A binder for this site on acetylglutamate kinase from Bacillota has to cover a long, mostly helical surface where methionines, leucines and tyrosines lie among acidic and basic side chains. The chemical problem is to bury the greasy parts without leaving the polar groups beside them stripped of water and short of partners.

Target sequence: MFRKLWEQHSTWTRAAIVSLVFDLPDQDVVINRLLRNPTDFKETFIPFFGVEDATEFEKLLTDHLVLAAQIIQATKAGDSEGAAQAEKMWYDNGNEIAAFLGRVNPYWSEAQWRLMMREHLDLVKAEATYMLTGQYDKSVSVYDTIEQQASMMADEMAYGLIRQFRI

The starting minibinder, two helices joined by a loop: MSRRLRRELRAERRELFGEMAELSRRILAVHDANDELSPENRREVDELEREFGEVYARYDAFLAREFEAERRARRRARQ

Here is the predicted structure of the unmutated complex.
Amino acid sequence: MFRKLWEQHSTWTRAAIVSLVFDLPDQDVVINRLLRNPTDFKETFIPFFGVEDATEFEKLLTDHLVLAAQIIQATKAGDSEGAAQAEKMWYDNGNEIAAFLGRVNPYWSEAQWRLMMREHLDLVKAEATYMLTGQYDKSVSVYDTIEQQASMMADEMAYGLIRQFRI
Amino acid sequence: MSRRLRRELRAERRELFGEMAELSRRILAVHDANDELSPENRREVDELEREFGEVYARYDAFLAREFEAERRARRRARQ
């Protein structure tokens, strides 16, 4: 369940990065597909936390993906100030996601999720930066690391629900 | 579950996450320190990714042990 969601998160994020960096004609469709990922997470969370909390997570994760796109768009436009601002908001959003997870489940540590989210963002930032600067081998290499780290986050998420709800 | 066991499990979790996070940082450091992904740098990254996989396997085994410890504790509390 969560391994699929985090795998799709990683895969469609990279697809969106590539489409945005190279101004591909598919970018709107790819971004729309990526933005289903927060809704899929919401649907998974509803039985455990209810609609209100699940919707809050959907918004946090949607903002996360929108901010990532904004960083790339600002960078391509030569808008260094806009890119730096979007990046700061992106890392702040990662901390907000960790805070949400720590609030809704006693088996999800906010401190641990801040660490995992920061590592996730550092890796995705590197992936995008290498793509933007023509370092394609590095971008591909770091995706393998992104995927492995995402699997760890998926397992933490799933195991924390099993512990909380004894399923 | 006893306080000692709970403390030990928490410490092991923190250690495993720290090891994986450090390996991720080292991979990025190799990429950032070099202009190219040379055969030498690629071998270094590949070794770090192999090490990450080994730590992840230990983490996966840890999750199973933690789950079993909690199941045993729940059975005792029910009695």

Both the structures and the binding outcomes described here were predicted by computer, not measured. Every swap was made in the binder, and each variant was built on, and compared with, the best design so far.

The first variant changed aspartate 35 to tyrosine in the loop and arginine 42 to tyrosine in the second helix. It ranked worse and was set aside. Position 35 only grazed the target's Gln135 and Lys138, before and after, and position 42 likewise grazed Asp137. Neither ring found a surface to settle on, though the contacts do not explain the decline.

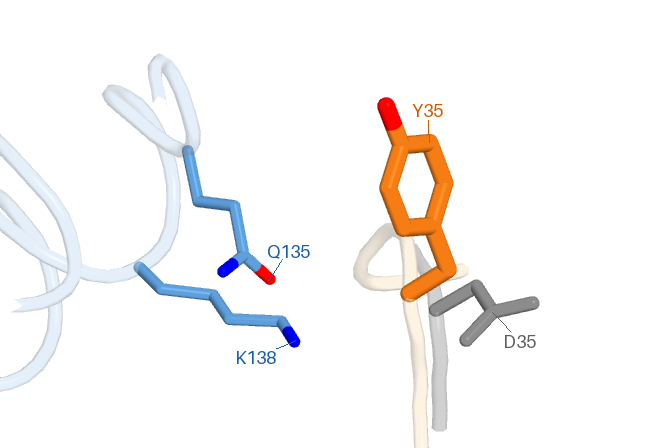
Aspartate 35 to tyrosine near Gln135 and Lys138, with the old side chain in gray, the new one in orange and target residues in blue. Here and below, any dashes link polar atoms that lie close in one sampled model; the text goes by what most predictions agree on, which may be fewer bonds.

Swapping histidine 31 to phenylalanine, valine 45 to arginine and arginine 74 to leucine was predicted to diminish binding sharply. At the end of the first helix, His31 had packed against the target's Tyr130 and Lys138 and hydrogen-bonded to Ser141. Phenylalanine added contact with the target's Val142 but could not make that bond, which Arg45 now supplied. Leu74 removed a like-charge pairing with the target's Arg166. These apparent gains leave the large drop unexplained.

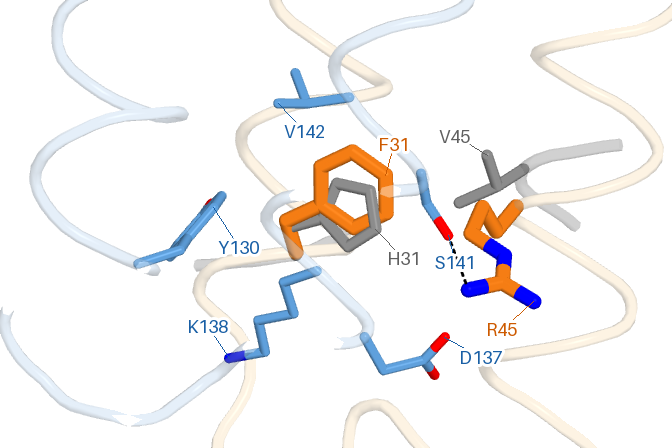
Histidine 31 to phenylalanine and valine 45 to arginine, with the target's Tyr130, Asp137, Lys138, Ser141 and Val142.

On its own, histidine 31 to serine ranked worse. Serine still touched the target's Tyr130 and kept the backbone hydrogen bond to Lys138, but lost both the packing on Lys138 and the bond to Ser141. It was probably too small to fill the space.

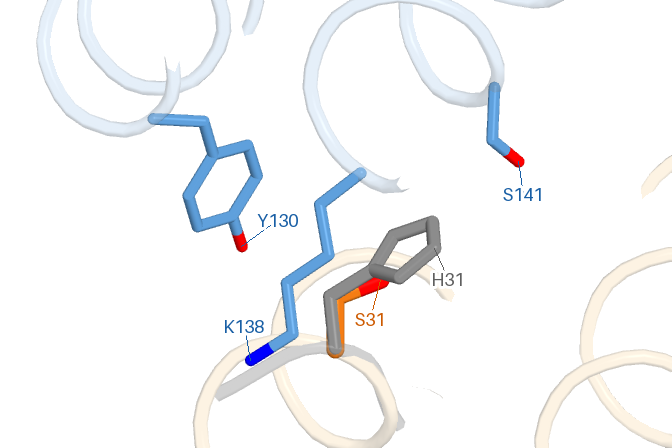
Histidine 31 to serine beside the target's Tyr130, Lys138 and Ser141.

Changing serine 24 to glutamate, in the first helix, also lowered predicted binding. The serine had lightly brushed the target's Glu119, Leu123 and Thr145. Glutamate pressed against Gln149 and Glu119, putting two negative charges together. Repulsion and crowding were both plausible costs.

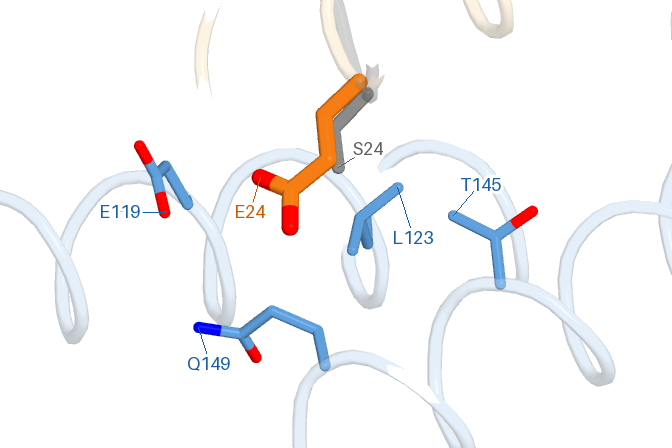
Serine 24 to glutamate among the target's Glu119, Leu123, Thr145 and Gln149.

Phenylalanine 52 to tyrosine, in the second helix, ranked better and became the best design so far. The ring still lay against the target's Gln148 and Gln149, while its new hydroxyl hydrogen-bonded to Glu119. The binder's Ser24 now bonded to that glutamate too, and its Leu28 reached the target's Ala126. The likely advantage was a partner for the carboxylate, gained without giving up packing.

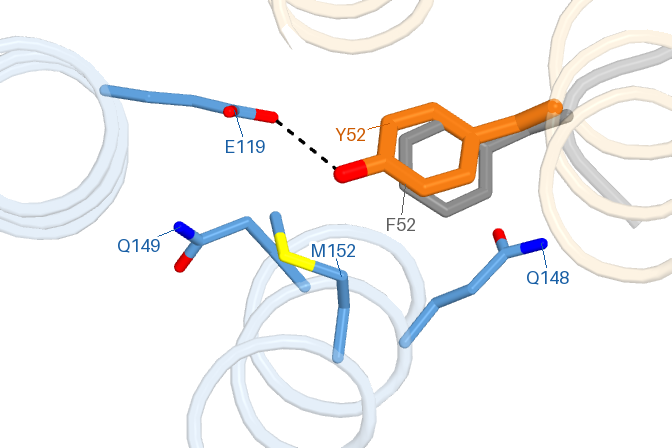
Phenylalanine 52 to tyrosine with the target's Glu119, Gln148, Gln149 and Met152.

A variant combining arginine 13 to leucine, histidine 31 to aspartate and leucine 63 to lysine ranked far worse. Leu13 touched the target's Gln112 but gave up a salt bridge to Glu156. Lys63 made its own bridge to Glu156, at the price of lying near the target's Arg163. Asp31 kept the packing on the target's Tyr130 and Lys138 but lost the bond to Ser141. Partly burying new charges may have been costly, although no single swap could be blamed.

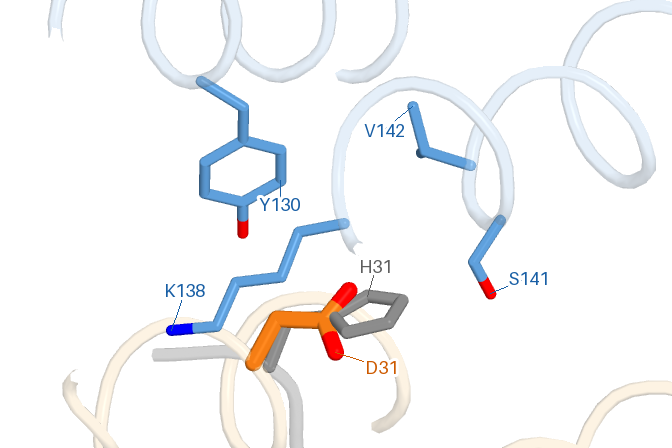
Histidine 31 to aspartate near the target's Tyr130, Lys138, Ser141 and Val142.

Predicted binding fell steeply with serine 24 to lysine and glutamate 70 to alanine. Lysine formed a salt bridge with the target's Glu119 and reached Thr145 and Gln149, but the hydrogen bonds from the binder's Ser24 and Tyr52 to Glu119 were gone. Ala70, on the second helix, lost the salt bridge to the target's Arg163. Long residues of either charge had now fared poorly at position 24, suggesting limited room, though the missing bridge could also account for this result.

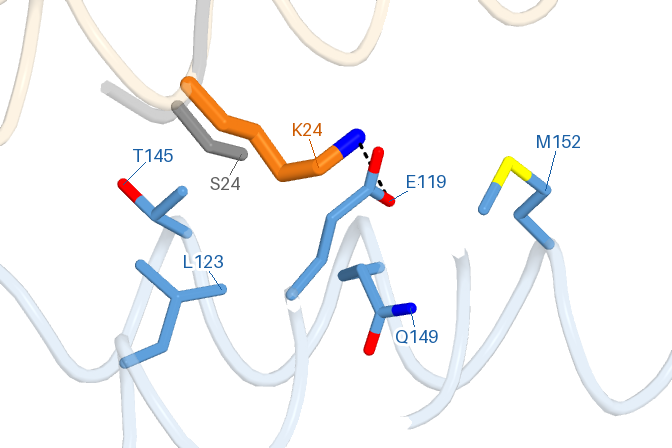
Serine 24 to lysine among the target's Glu119, Leu123, Thr145, Gln149 and Met152.

Three swaps in the second helix, arginine 42 to glutamate, glutamate 66 to valine and phenylalanine 67 to histidine, together ranked much worse. Position 42 lost its faint contact with the target, and His67 only skimmed the target's Ile162, where phenylalanine had packed. Val66 leaned on the target's Tyr159 in place of a salt bridge to Arg163. Once again, a large decline accompanied the loss of an acidic partner for that arginine.

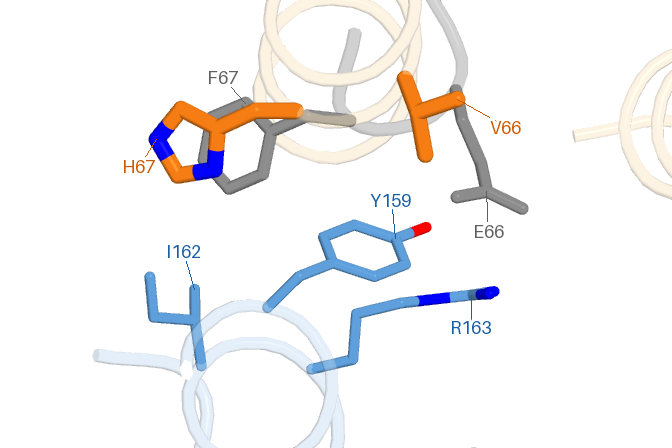
Phenylalanine 67 to histidine and glutamate 66 to valine beside the target's Tyr159, Ile162 and Arg163.

Pairing aspartate 60 to valine with phenylalanine 67 to histidine was predicted to boost binding, and both swaps were carried forward. Asp60, in the second helix, had sat close to the target's Asp155, whereas valine was uncharged and hardly touched it. His67 again traded packing on the target's Ile162 for glancing contacts. Relief of repulsion is the more natural explanation, but neither swap was tested alone. Histidine at 67 was at least tolerable in this setting.

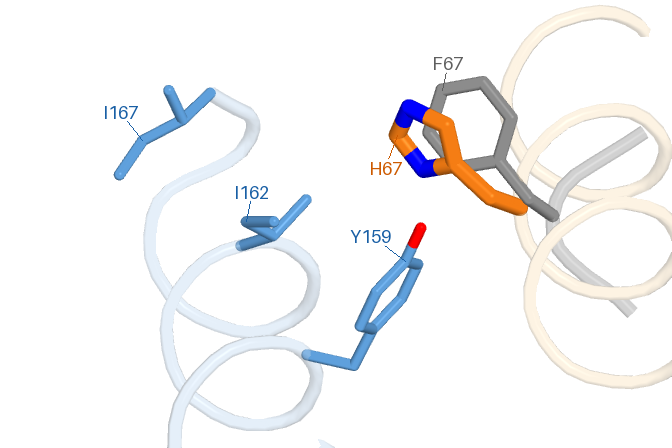
Phenylalanine 67 to histidine near the target's Tyr159, Ile162 and Ile167.

With phenylalanine 17 to isoleucine, tyrosine 59 to phenylalanine and arginine 76 to alanine, the design ranked far worse and could not be placed reliably on the target. Phe17, in the first helix, had covered the target's Gln112, Met116, Met152 and Glu156. Tyr59, in the second, had rested on Met152 and hydrogen-bonded to Glu156. Arg76 had no lasting contact, so the loss of the ring at 17 or the hydroxyl at 59 seemed the likelier cause.

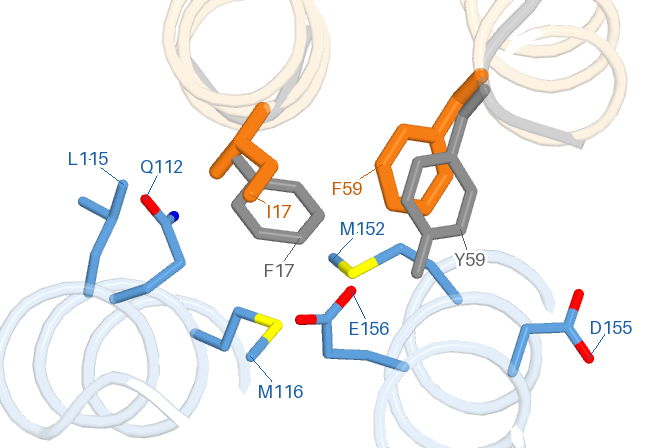
Phenylalanine 17 to isoleucine and tyrosine 59 to phenylalanine, overlaid on the earlier design's pose, with the target's Gln112, Met116, Met152 and Glu156.

Histidine 31 to leucine left the ranking essentially unchanged and was not kept. Leucine preserved the packing on the target's Tyr130 and Lys138 and the backbone bond to Lys138, and it reached Val142 while losing the bond to Ser141. That bond was apparently dispensable when a medium-sized, uncharged side chain filled the space.

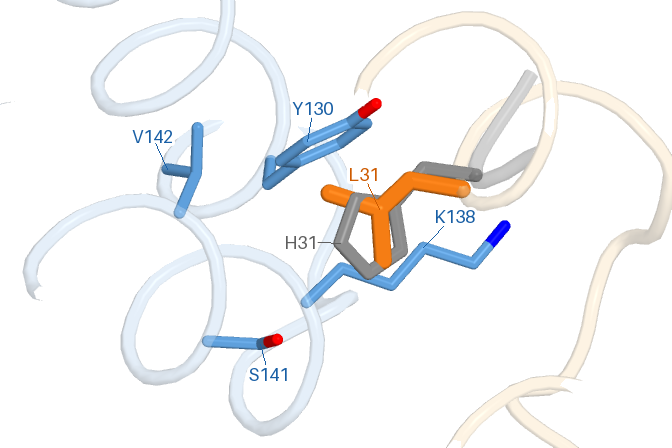
Histidine 31 to leucine with the target's Tyr130, Lys138, Ser141 and Val142.

Changing tyrosine 52 to phenylalanine, tyrosine 59 to phenylalanine and arginine 74 to lysine greatly diminished predicted binding, leaving no trustworthy model of the complex. Lys74 kept the charge that had faced the target's Arg166, but the other swaps removed hydroxyls serving Glu119 and Glu156. Earlier designs had docked with Phe52, whereas both variants carrying Phe59 lost their pose. This pointed to the Tyr59 hydroxyl without isolating it.

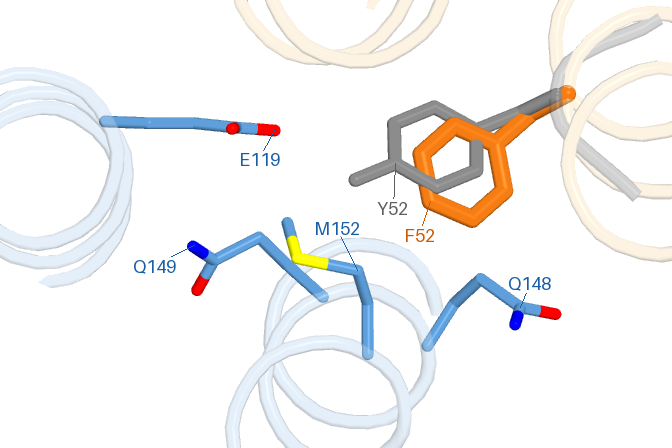
Tyrosine 52 to phenylalanine, overlaid on the earlier design's pose, with the target's Glu119, Gln148, Gln149 and Met152.

Glutamate 70 to aspartate ranked about the same, so the best design so far stood. The shorter acid no longer packed against the target's Arg163 but kept the salt bridge, implying that charge mattered more here than length.

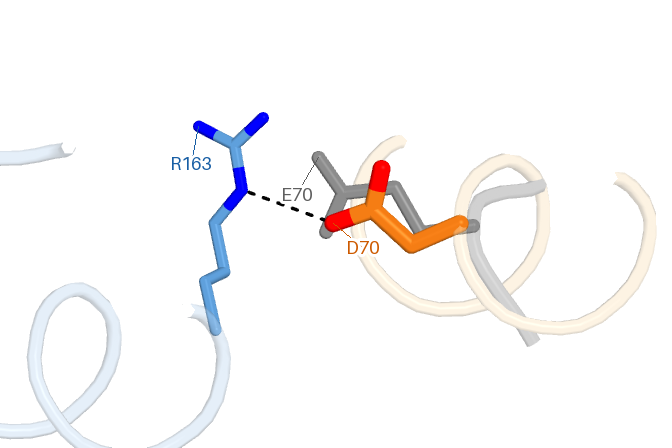
Glutamate 70 to aspartate opposite the target's Arg163.

Trimming aspartate 32 to alanine, at the end of the first helix, ranked worse. The carboxylate had accepted a hydrogen bond from the target's Tyr130, which a methyl group cannot do. Extra packing by the neighboring binder residue His31 evidently did not make up for it.

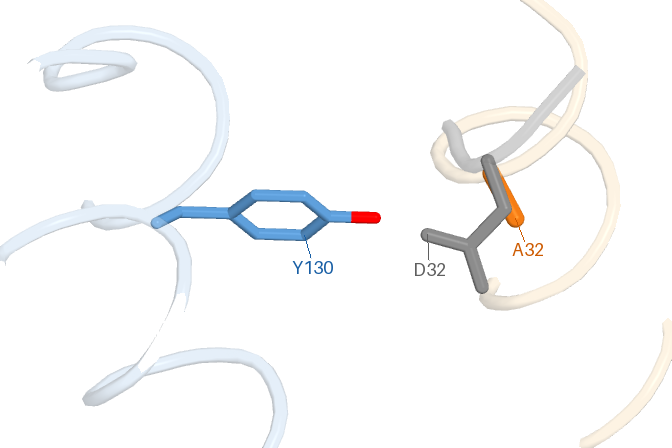
Aspartate 32 to alanine beside the target's Tyr130.

Phenylalanine 17 to histidine, glutamate 36 to lysine and glutamate 70 to aspartate together boosted predicted binding, and all three were kept. His17 still packed on the target's Gln112 and Met116, and it exchanged packing on Met152 and Glu156 for hydrogen bonds to Gln112 and Glu156. Lys36, in the loop, only brushed the target's Asp137 and Lys138, while Asp70 held the bridge to Arg163. Since Asp70 alone had made little difference, a polar ring suited to polar neighbors was a plausible source of the gain, though Lys36 may have contributed.

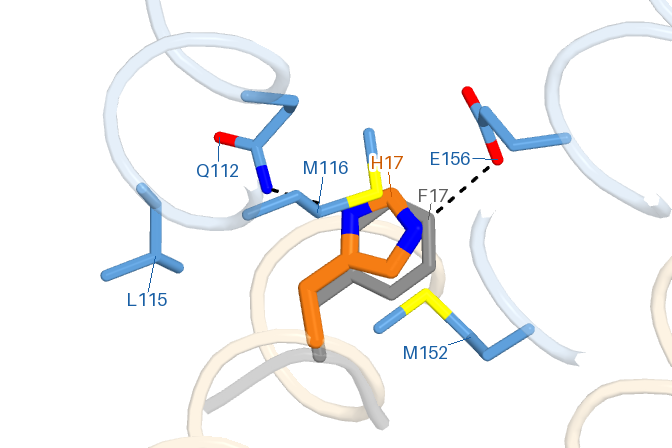
Phenylalanine 17 to histidine among the target's Gln112, Leu115, Met116, Met152 and Glu156.

A variant with leucine 37 to valine and aspartate 70 to glycine ranked far worse, and its position on the target became uncertain. Leu37, in the loop, had packed on the target's Asp137 and made a backbone hydrogen bond to it, an arrangement the shorter valine may have disturbed. Glycine removed the acid facing the target's Arg163 and also tends to loosen helices. Either swap could have been responsible.

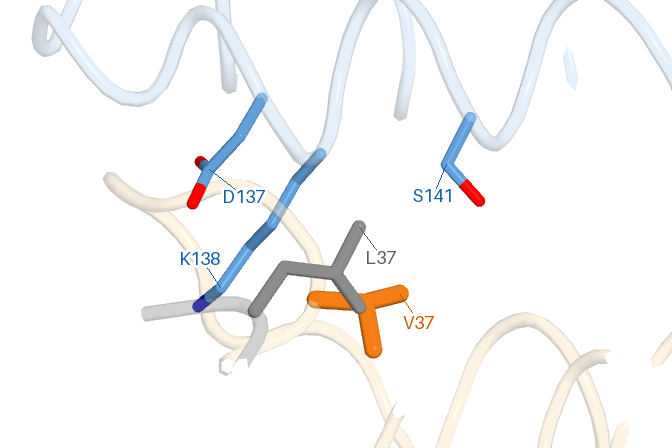
Leucine 37 to valine, overlaid on the earlier design's pose, with the target's Asp137, Lys138 and Ser141.

The best design overall therefore carried His17, Lys36, Tyr52, Val60, His67 and Asp70. It ranked far better than the start, and its interface was predicted with confidence.

Its sequence: MSRRLRRELRAERRELHGEMAELSRRILAVHDANDKLSPENRREVDELEREYGEVYARYVAFLAREHEADRRARRRARQ

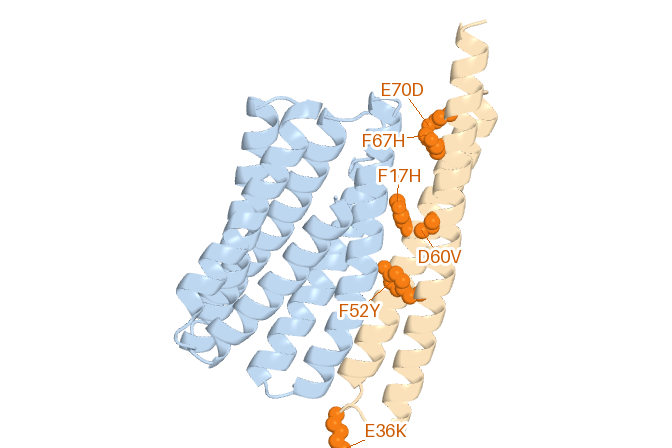
The final complex, with the target in pale blue, the binder in pale orange and side chains that differ from the start as orange spheres.

For this target, the predictions favored rings that both pack and hydrogen-bond: binder Tyr52 toward the target's Glu119 and, on evidence from combined swaps, Tyr59 and His17 toward Glu156. Binder Met20, Leu28 and Tyr56 supplied further packing around the target's Met152 and Leu123, but were never varied. Near the target's Tyr130, the preference was for histidine or leucine at binder position 31 and a hydrogen-bond acceptor at 32. Near its Arg163, the better designs kept acids at positions 66 and 70, with either length serving at 70.

The predictions argued against long, charged side chains at binder position 24, against shrinking 31 or 32, and against removing the partners of the target's Glu156 and Arg163. More tentatively, they favored keeping Leu37 in the loop and an uncharged residue at 60, opposite the target's Asp155. Extra contacts were not enough by themselves, and the best design was one that kept the center packed while giving the surrounding charges suitable partners.